# A helical minibinder against ribosomal protein eS27

The target is small ribosomal subunit protein eS27 from Dictyostelium discoideum: MAKERGDLLFPSIESEKRKHKLKRLVQAPNSFFMDINCHGCRTITTVFSHAQNVVICSSCSTVIAQPTGGRARITAGCRLRQKSD

The starting design is a 92-residue minibinder: GAQMLIQIAQFIIDLGRLIPASIRREARRLKKELMRGPPSARTLIRISRRLIRLTERVIRRVRKLGEKGNARQARIARRLARDVLRDALRHQ

In silico complex, binder last:
């Protein structure tokens, strides 16, 4: 992209609104709920994105998610399934 | 039970400035109560009902802001709170 005024000196109303919106919304991602399909038993467990406890599949006792202090780590082999509207 | 309600409250808190501070303050208060120890069935019923009403307010607010993803998540949170209420009523 060229170093034109639009790229570096572009305090347009829309650009300033976008910058202020991002700054006002905490940069940390919003928490959310996700459905995790256990690869072995296919049981779907709803897991909080920032779960603070180990999440175990109720059907096969496999660890599905582990806490990290931030977002929980999903066990490899399990499939994330986000619900659509 | 109690752990799901804590997570629902935390989801509301994490919405930050998208929602009024009064809603966040109530969610924090409910989370603190739940973290004091295992709640009775009566406490689970009361807090579940409060969180259902809070998630309804959150849904309306985030829809007004055009936050479709957060609206979907708030509906999931409301459903999860309703599930806890239903289970608590069955074991009362």
């Amino acid at each position: 992209m060229a170093k034109e005024r639009g790229d570096l000196l572009f305090p347009s109303i829309e650009s300033e609104k976008r910058k202020h919106k991002l700054k006002r919304l905490v940069q940390a991602p919003n928490s959310f709920f996700m459905d995790i399909n256990c690869h072995g038993c296919r049981t779907i467990t709803t897991v909080f994105s920032h779960a603070q406890n180990v999440v175990i599949c109720s059907s096969c006792s496999t660890v599905i998610a582990q806490p990290t202090g931030g977002r929980a780590r999903i066990t490899a082999g399990c499939r994330l399934r986000q619900k659509s509207d | 039970g109690a752990q799901m309600l804590i997570q629902i409250a935390q989801f509301i808190i994490d919405l930050g400035r998208l929602i009024p501070a009064s809603i966040r303050r109530e969610a924090r208060r409910l989370k603190k109560e739940l973290m004091r120890g295992p709640p009775s069935a009566r406490t689970l019923i009361r807090i579940s009902r409060r969180l259902i009403r809070l998630t309804e307010r959150v849904i309306r607010r985030v829809r007004k802001l055009g936050e479709k993803g957060n609206a979907r998540q708030a509906r999931i949170a409301r459903r999860l709170a309703r599930d806890v209420l239903r289970d608590a009523l069955r074991h009362q």

The site combines the target's strand residues Phe33, Thr46 and Phe48 with loop residues including Ser31 and Phe32. From binder helix 1, Gln7, Gln10 and Phe11 lie against target Phe48. Phe11 also meets target Ser31 and Phe33, and binder Asp14 hydrogen bonds to Ser31. Just past this helix, binder Arg17 and Leu18 touch target Arg24 and Leu25, respectively. From binder helix 4, Ile76, Ala77 and Leu80 gather around target Phe33, while Gln73 rests on target Phe32 and hydrogen bonds to the Phe33 backbone.

All structures and outcomes here are computed predictions, with no laboratory measurement behind them. Each step mutates the working design, meaning the best one so far, and is judged against it.

Step 1. With the starting design as the baseline, Gln3→His/Leu15→Tyr sharply lowers predicted affinity. Both positions are in helix 1, where Gln3 only grazes target Asn53 and Leu15 has no lasting target contact. The variant cannot be placed on the target with confidence. The bulkier rings may fit poorly, but the old contacts do not explain so large a loss, and neither mutation can be blamed alone. Both are dropped.

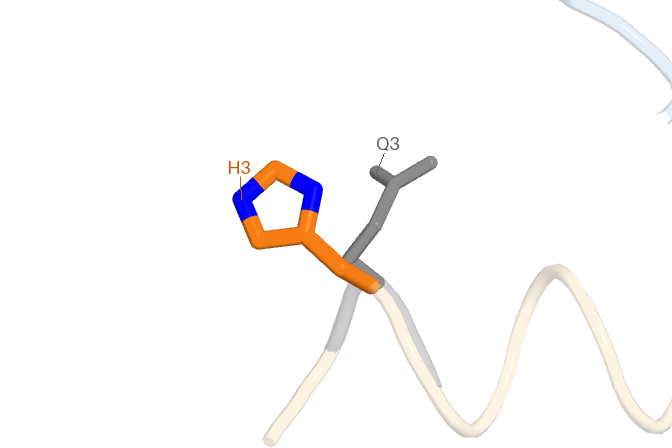
Binder Gln3→His, with the old binder overlaid on the new pose, has its old side chain in gray and its new one in orange, while target residues, blue in close-ups, lie outside this view. Throughout, dashed lines are the polar contacts of just the one model drawn; a bond that most other predictions lack is treated as absent in the text.

Step 2. In the Gln73→Phe variant, predicted recognition of the target is poorer. The new ring on helix 4 keeps contact with target Phe32 and adds Pro29 and Ser31, but it cannot make glutamine's hydrogen bond to the Phe33 backbone. The binder shifts, bringing its Gln3 to target Val55 and Ile56 and its Met4 to target Phe33, while its Asp14 leaves target Ser31. The added packing may not make up for losing the direct link between this position and the strand. Gln73 stays.

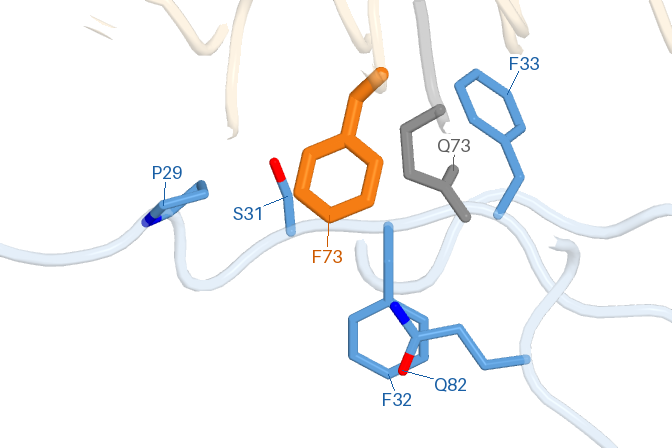
Binder Gln73→Phe is shown with target Pro29, Ser31, Phe32, Phe33 and Gln82.

Step 3. Asn70→Arg/Gln73→Leu appears strongly detrimental to modelled binding. Beforehand, binder Asn70 brushes target Asn30, and Gln73 engages target Phe32 and Phe33. Afterwards, no reliable pose emerges. Leucine cannot supply the side-chain hydrogen bond, which may contribute, but its effect cannot be separated from that of the arginine. Neither mutation is kept.

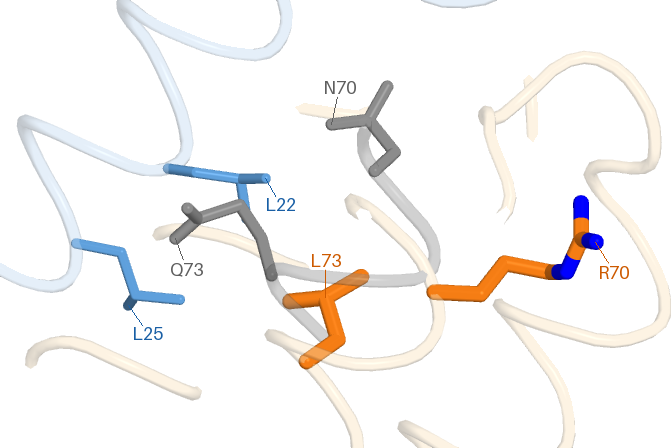
Binder Asn70→Arg/Gln73→Leu is shown with target Leu22 and Leu25, the old binder overlaid on the new pose.

Step 4. What Lys32→Arg does, basically, is leave predicted binding as it was. This helix 2 position keeps its positive charge and makes no sustained target contact with either side chain. The pose moves, bringing binder Leu65 to target Lys19 and binder Glu67 to target Lys23, without evident benefit. The working design retains Lys32.

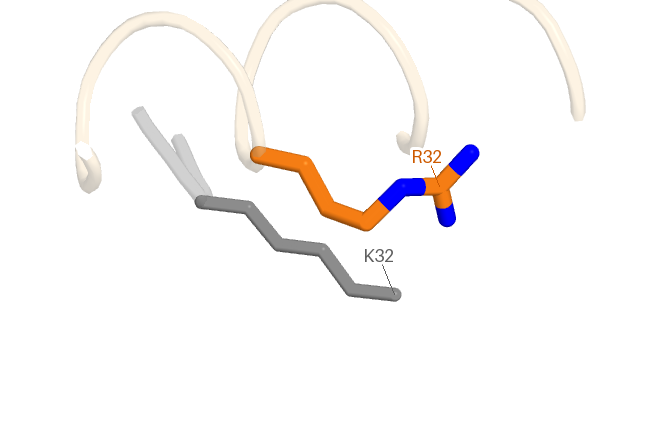
Binder Lys32→Arg is shown with no target residue near enough to draw.

Step 5. The predicted effect of Gln73→Glu is highly unfavorable for binding. Glutamate has nearly the shape of glutamine, but its charged carboxylate cannot donate a hydrogen bond as the amide can. The contacts with target Phe32 and Phe33 give way to an uncertain placement of the whole binder. One possible reading is that these surroundings do not compensate for the new negative charge. The mutation is set aside.

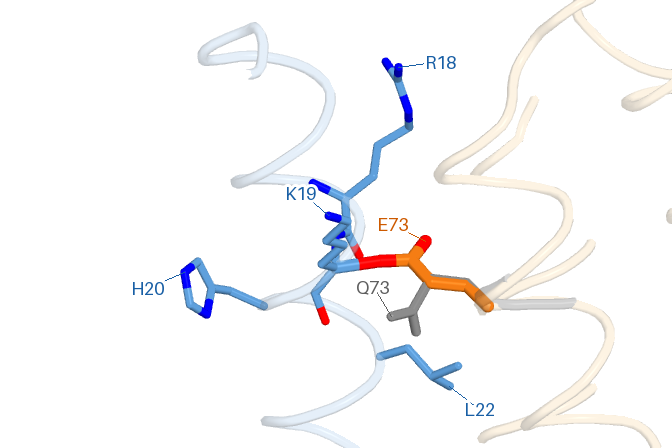
Binder Gln73→Glu is shown with target Arg18, Lys19, His20 and Leu22, the old binder overlaid on the new pose.

Step 6. Introducing Gln10→Ile into the binder lowers its predicted affinity. Isoleucine preserves this helix 1 contact with target Phe48 and adds target Gln52. The binder also shifts, so that its Leu15 meets target Pro29 and its Arg17 and Leu18 meet target Val26, while its Asp14 loses the hydrogen bond to target Ser31. A branched, nonpolar side chain may suit a spot beside polar Gln52 less well than flexible glutamine does. Gln10 is retained.

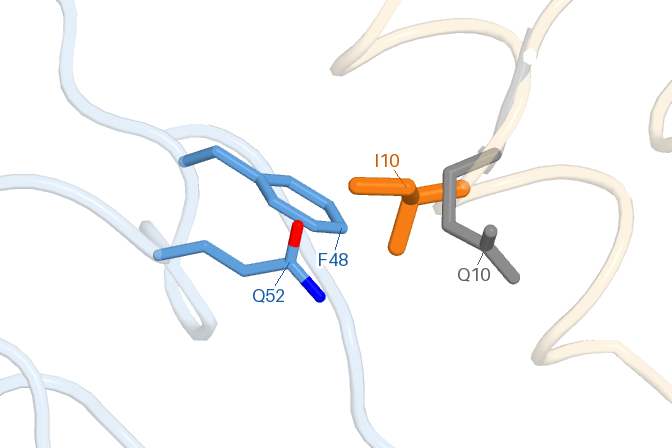
Binder Gln10→Ile is shown with target Phe48 and Gln52.

Step 7. Against the working design, Ile8→Asn lowers computed affinity. Both side chains only skim target Phe33, so direct contact explains little. Asparagine is more polar and less suited to a helix, and it may unsettle helix 1. The altered pose also puts binder Arg17 near target Lys23, a potentially repulsive pairing, although Arg17 gains a backbone hydrogen bond with target His20. Ile8 stays.

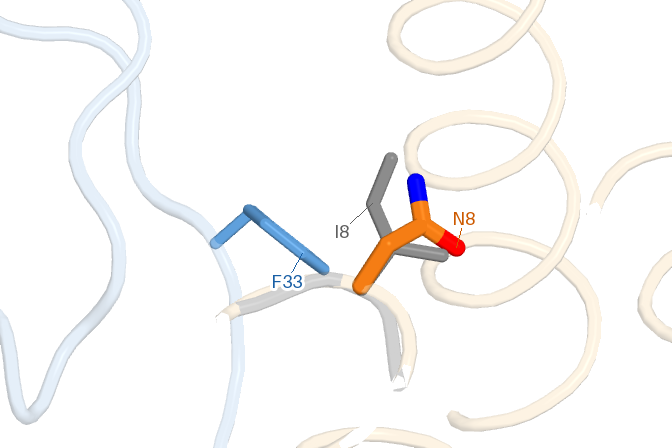
Binder Ile8→Asn is shown with target Phe33, the old binder overlaid on the new pose.

Step 8. In the Ile76→Asp variant, recognition of the target is predicted to be poorer. Isoleucine on helix 4 lies against target Phe33, whereas aspartate contacts target Lys83 instead. Other contacts appear, including binder Gln7 with target Phe33 and binder Met4 with target Thr46. The likely cost is replacing a hydrophobic partner for the aromatic ring with a short, charged group that prefers water. The working design keeps Ile76.

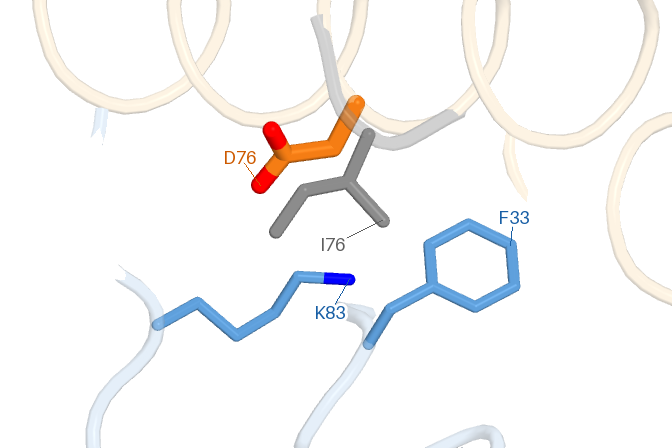
Binder Ile76→Asp is shown with target Phe33 and Lys83.

Step 9. Phe11→Leu/Gln73→Phe appears severely detrimental to predicted binding. Binder Phe11 originally spans target Ser31, Phe33 and Phe48, with Gln73 holding target Phe32 and Phe33, but the variant has no dependable pose. Since Gln73→Phe alone costs less in step 2, the leucine seems to add harm in this background, plausibly because it cannot bridge the target's rings as phenylalanine does. Both mutations are discarded.

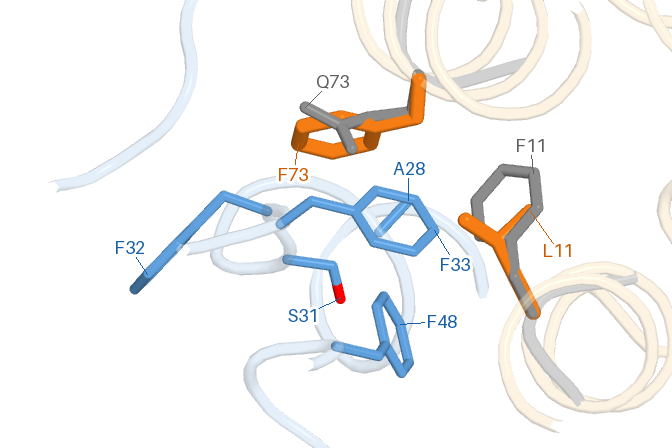
Binder Phe11→Leu/Gln73→Phe is shown with target Ala28, Ser31, Phe32, Phe33 and Phe48, the old binder overlaid on the new pose.

Step 10. What Gln73→Trp does is greatly boost predicted binding. Tryptophan gives up the hydrogen bond to the target Phe33 backbone, but its broad indole lies against target Phe32, Phe33, Gln82 and Lys83. As the pose shifts, binder Gln3 meets target Val55 and hydrogen bonds to the Ile56 backbone, binder Met4 reaches target Phe33, and binder Asp14 leaves target Ser31. The same outlying changes accompany phenylalanine in step 2, so the advantage probably comes from the indole's own reach across the strands. This variant becomes the working design.

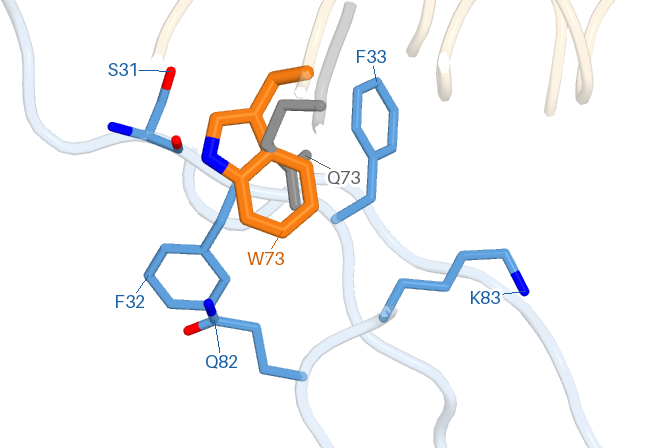
Binder Gln73→Trp is shown with target Ser31, Phe32, Phe33, Gln82 and Lys83.

Step 11. For Arg72→Glu, the computed effect on binding is unfavorable. In the working design, Arg72 on helix 4 forms a salt bridge with target Asp85 and hydrogen bonds to the backbone of target Lys83. Glutamate loses both interactions and places a negative charge beside Asp85. Turning attraction into repulsion probably outweighs the gains elsewhere, which include a hydrogen bond from binder Gln7 to the target Thr46 backbone. Arg72 stays.

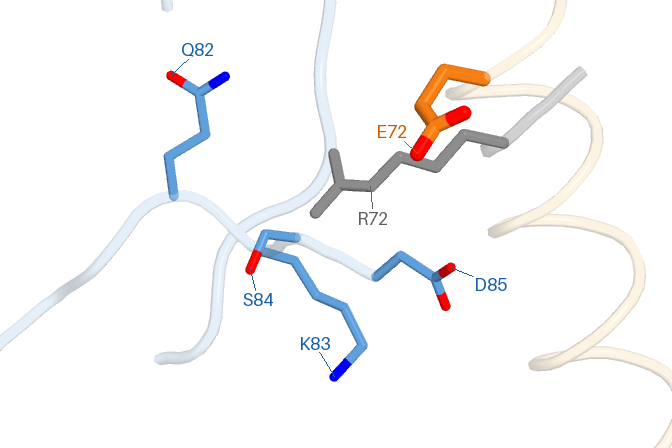
Binder Arg72→Glu is shown with target Gln82, Lys83, Ser84 and Asp85.

Step 12. Introducing Arg79→Asn keeps the binder's predicted affinity about the same. Arg79, further along helix 4, hydrogen bonds to the target Ser84 backbone but sits near the like charge of target Lys83. The shorter asparagine merely brushes target Asp85, so the lost bond and the relieved repulsion may cancel. A new salt bridge between binder Glu67 and target Arg24 brings no clear net gain. The mutation is not carried forward.

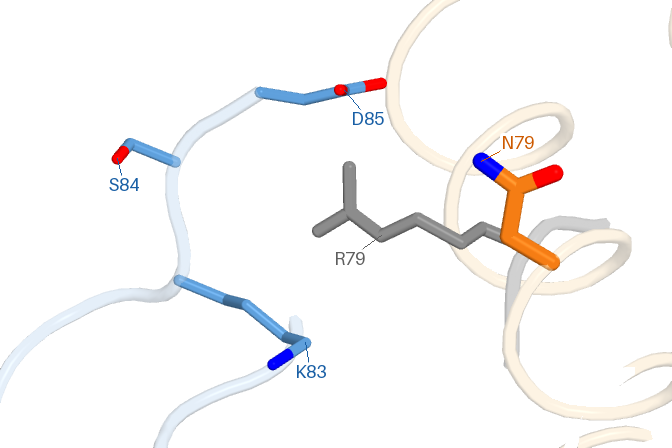
Binder Arg79→Asn is shown with target Lys83, Ser84 and Asp85.

Step 13. Relative to the working design, Met4→Phe lowers expected affinity. The flexible methionine near the start of helix 1 fits against target Phe33 and Thr46, while the rigid ring meets Thr45 instead. Binder Gln3, Gln7 and Trp73 also lose their packing against target Val55, Val47 and Gln82, respectively. Despite new contacts from binder Asp14 and Arg17, the ring seems to disturb the seating of both helices. Met4 is retained.

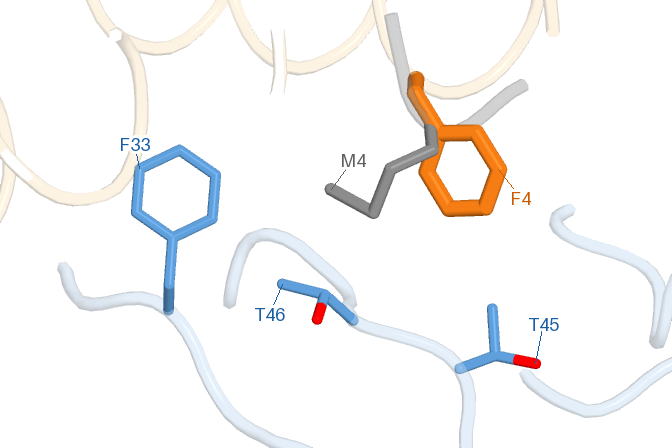
Binder Met4→Phe is shown with target Phe33, Thr45 and Thr46.

Step 14. In the Gly69→His variant, modelled recognition of the target is slightly better. Glycine at this helix 4 position has no persistent target contact. Histidine reaches the target loop, resting on Asn30 and hydrogen bonding to the Ser31 backbone, and binder Gln7 gains a hydrogen bond to the target Thr46 backbone. Extending the edge of the interface plausibly accounts for the small gain. His69 joins Trp73 in the working design.

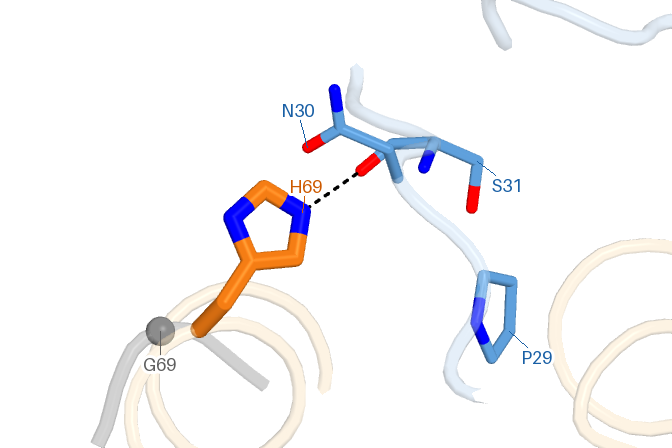
Binder Gly69→His is shown with target Pro29, Asn30 and Ser31.

Step 15. His69→Arg/Trp73→Glu appears slightly beneficial to predicted binding. Binder Arg69 keeps the contact with target Asn30 but not the bond to Ser31. Binder Glu73 trades the indole's broad packing for contact with target Phe32 and a hydrogen bond to the Phe33 backbone. Binder Ile76 now lies against target Phe33, Lys83 and Ser84, while binder Gln7 loses its bond to target Thr46. The small gain cannot be assigned to either mutation. However, this variant differs from that of step 5 only in having arginine for glycine at position 69, so Arg69 appears to make Glu73 workable, perhaps by balancing its charge from one helical turn away. Both mutations are kept.

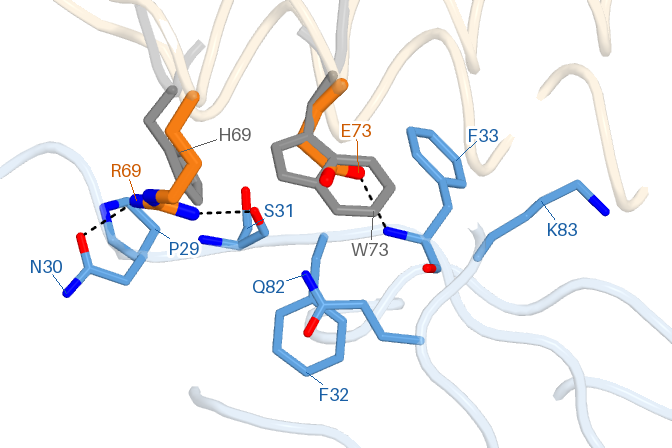
Binder His69→Arg/Trp73→Glu is shown with target Pro29, Asn30, Ser31, Phe32, Phe33, Gln82 and Lys83.

The best design overall carries Gly69→Arg/Gln73→Glu relative to the start. Its interface is modelled with confidence, and its predicted binding is far better than that of the starting design.

Its sequence is: GAQMLIQIAQFIIDLGRLIPASIRREARRLKKELMRGPPSARTLIRISRRLIRLTERVIRRVRKLGEKRNAREARIARRLARDVLRDALRHQ

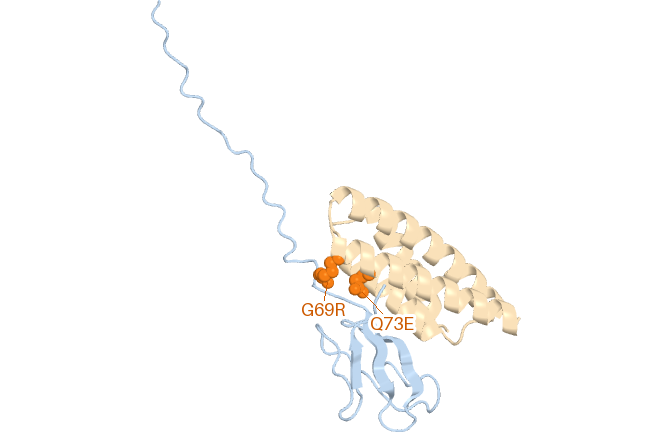
The whole final complex has the target in pale blue and the binder in pale orange, with side chains that differ from the start as orange spheres.

For this target, the predictions favor hydrophobic cover over its Phe33, Thr46 and Phe48. The binder supplies this with flexible Met4 and aromatic Phe11 on helix 1, and aliphatic Ile76, Ala77 and Leu80 on helix 4. Around that core, binder Gln3 and Gln7 hydrogen bond to the target backbone at Ile56 and Phe48, and binder Gln10 lies against target Phe48 and Gln52.

At binder position 73, the favored choices are a broad tryptophan or a hydrogen-bonding glutamate accompanied by Arg69. Position 69 does well with a side chain long enough to reach target Asn30. Positive charge suits the area around target Asp85, where binder Arg72 makes contact and binder Arg75 forms a salt bridge in the final design.

The predictions disfavor an acid at binder position 72 or 76, glutamate at 73 with glycine still at 69, phenylalanine at 4 or 73, asparagine at 8 and isoleucine at 10. Shrinking binder Phe11 also looks risky, though it is tested only alongside another mutation.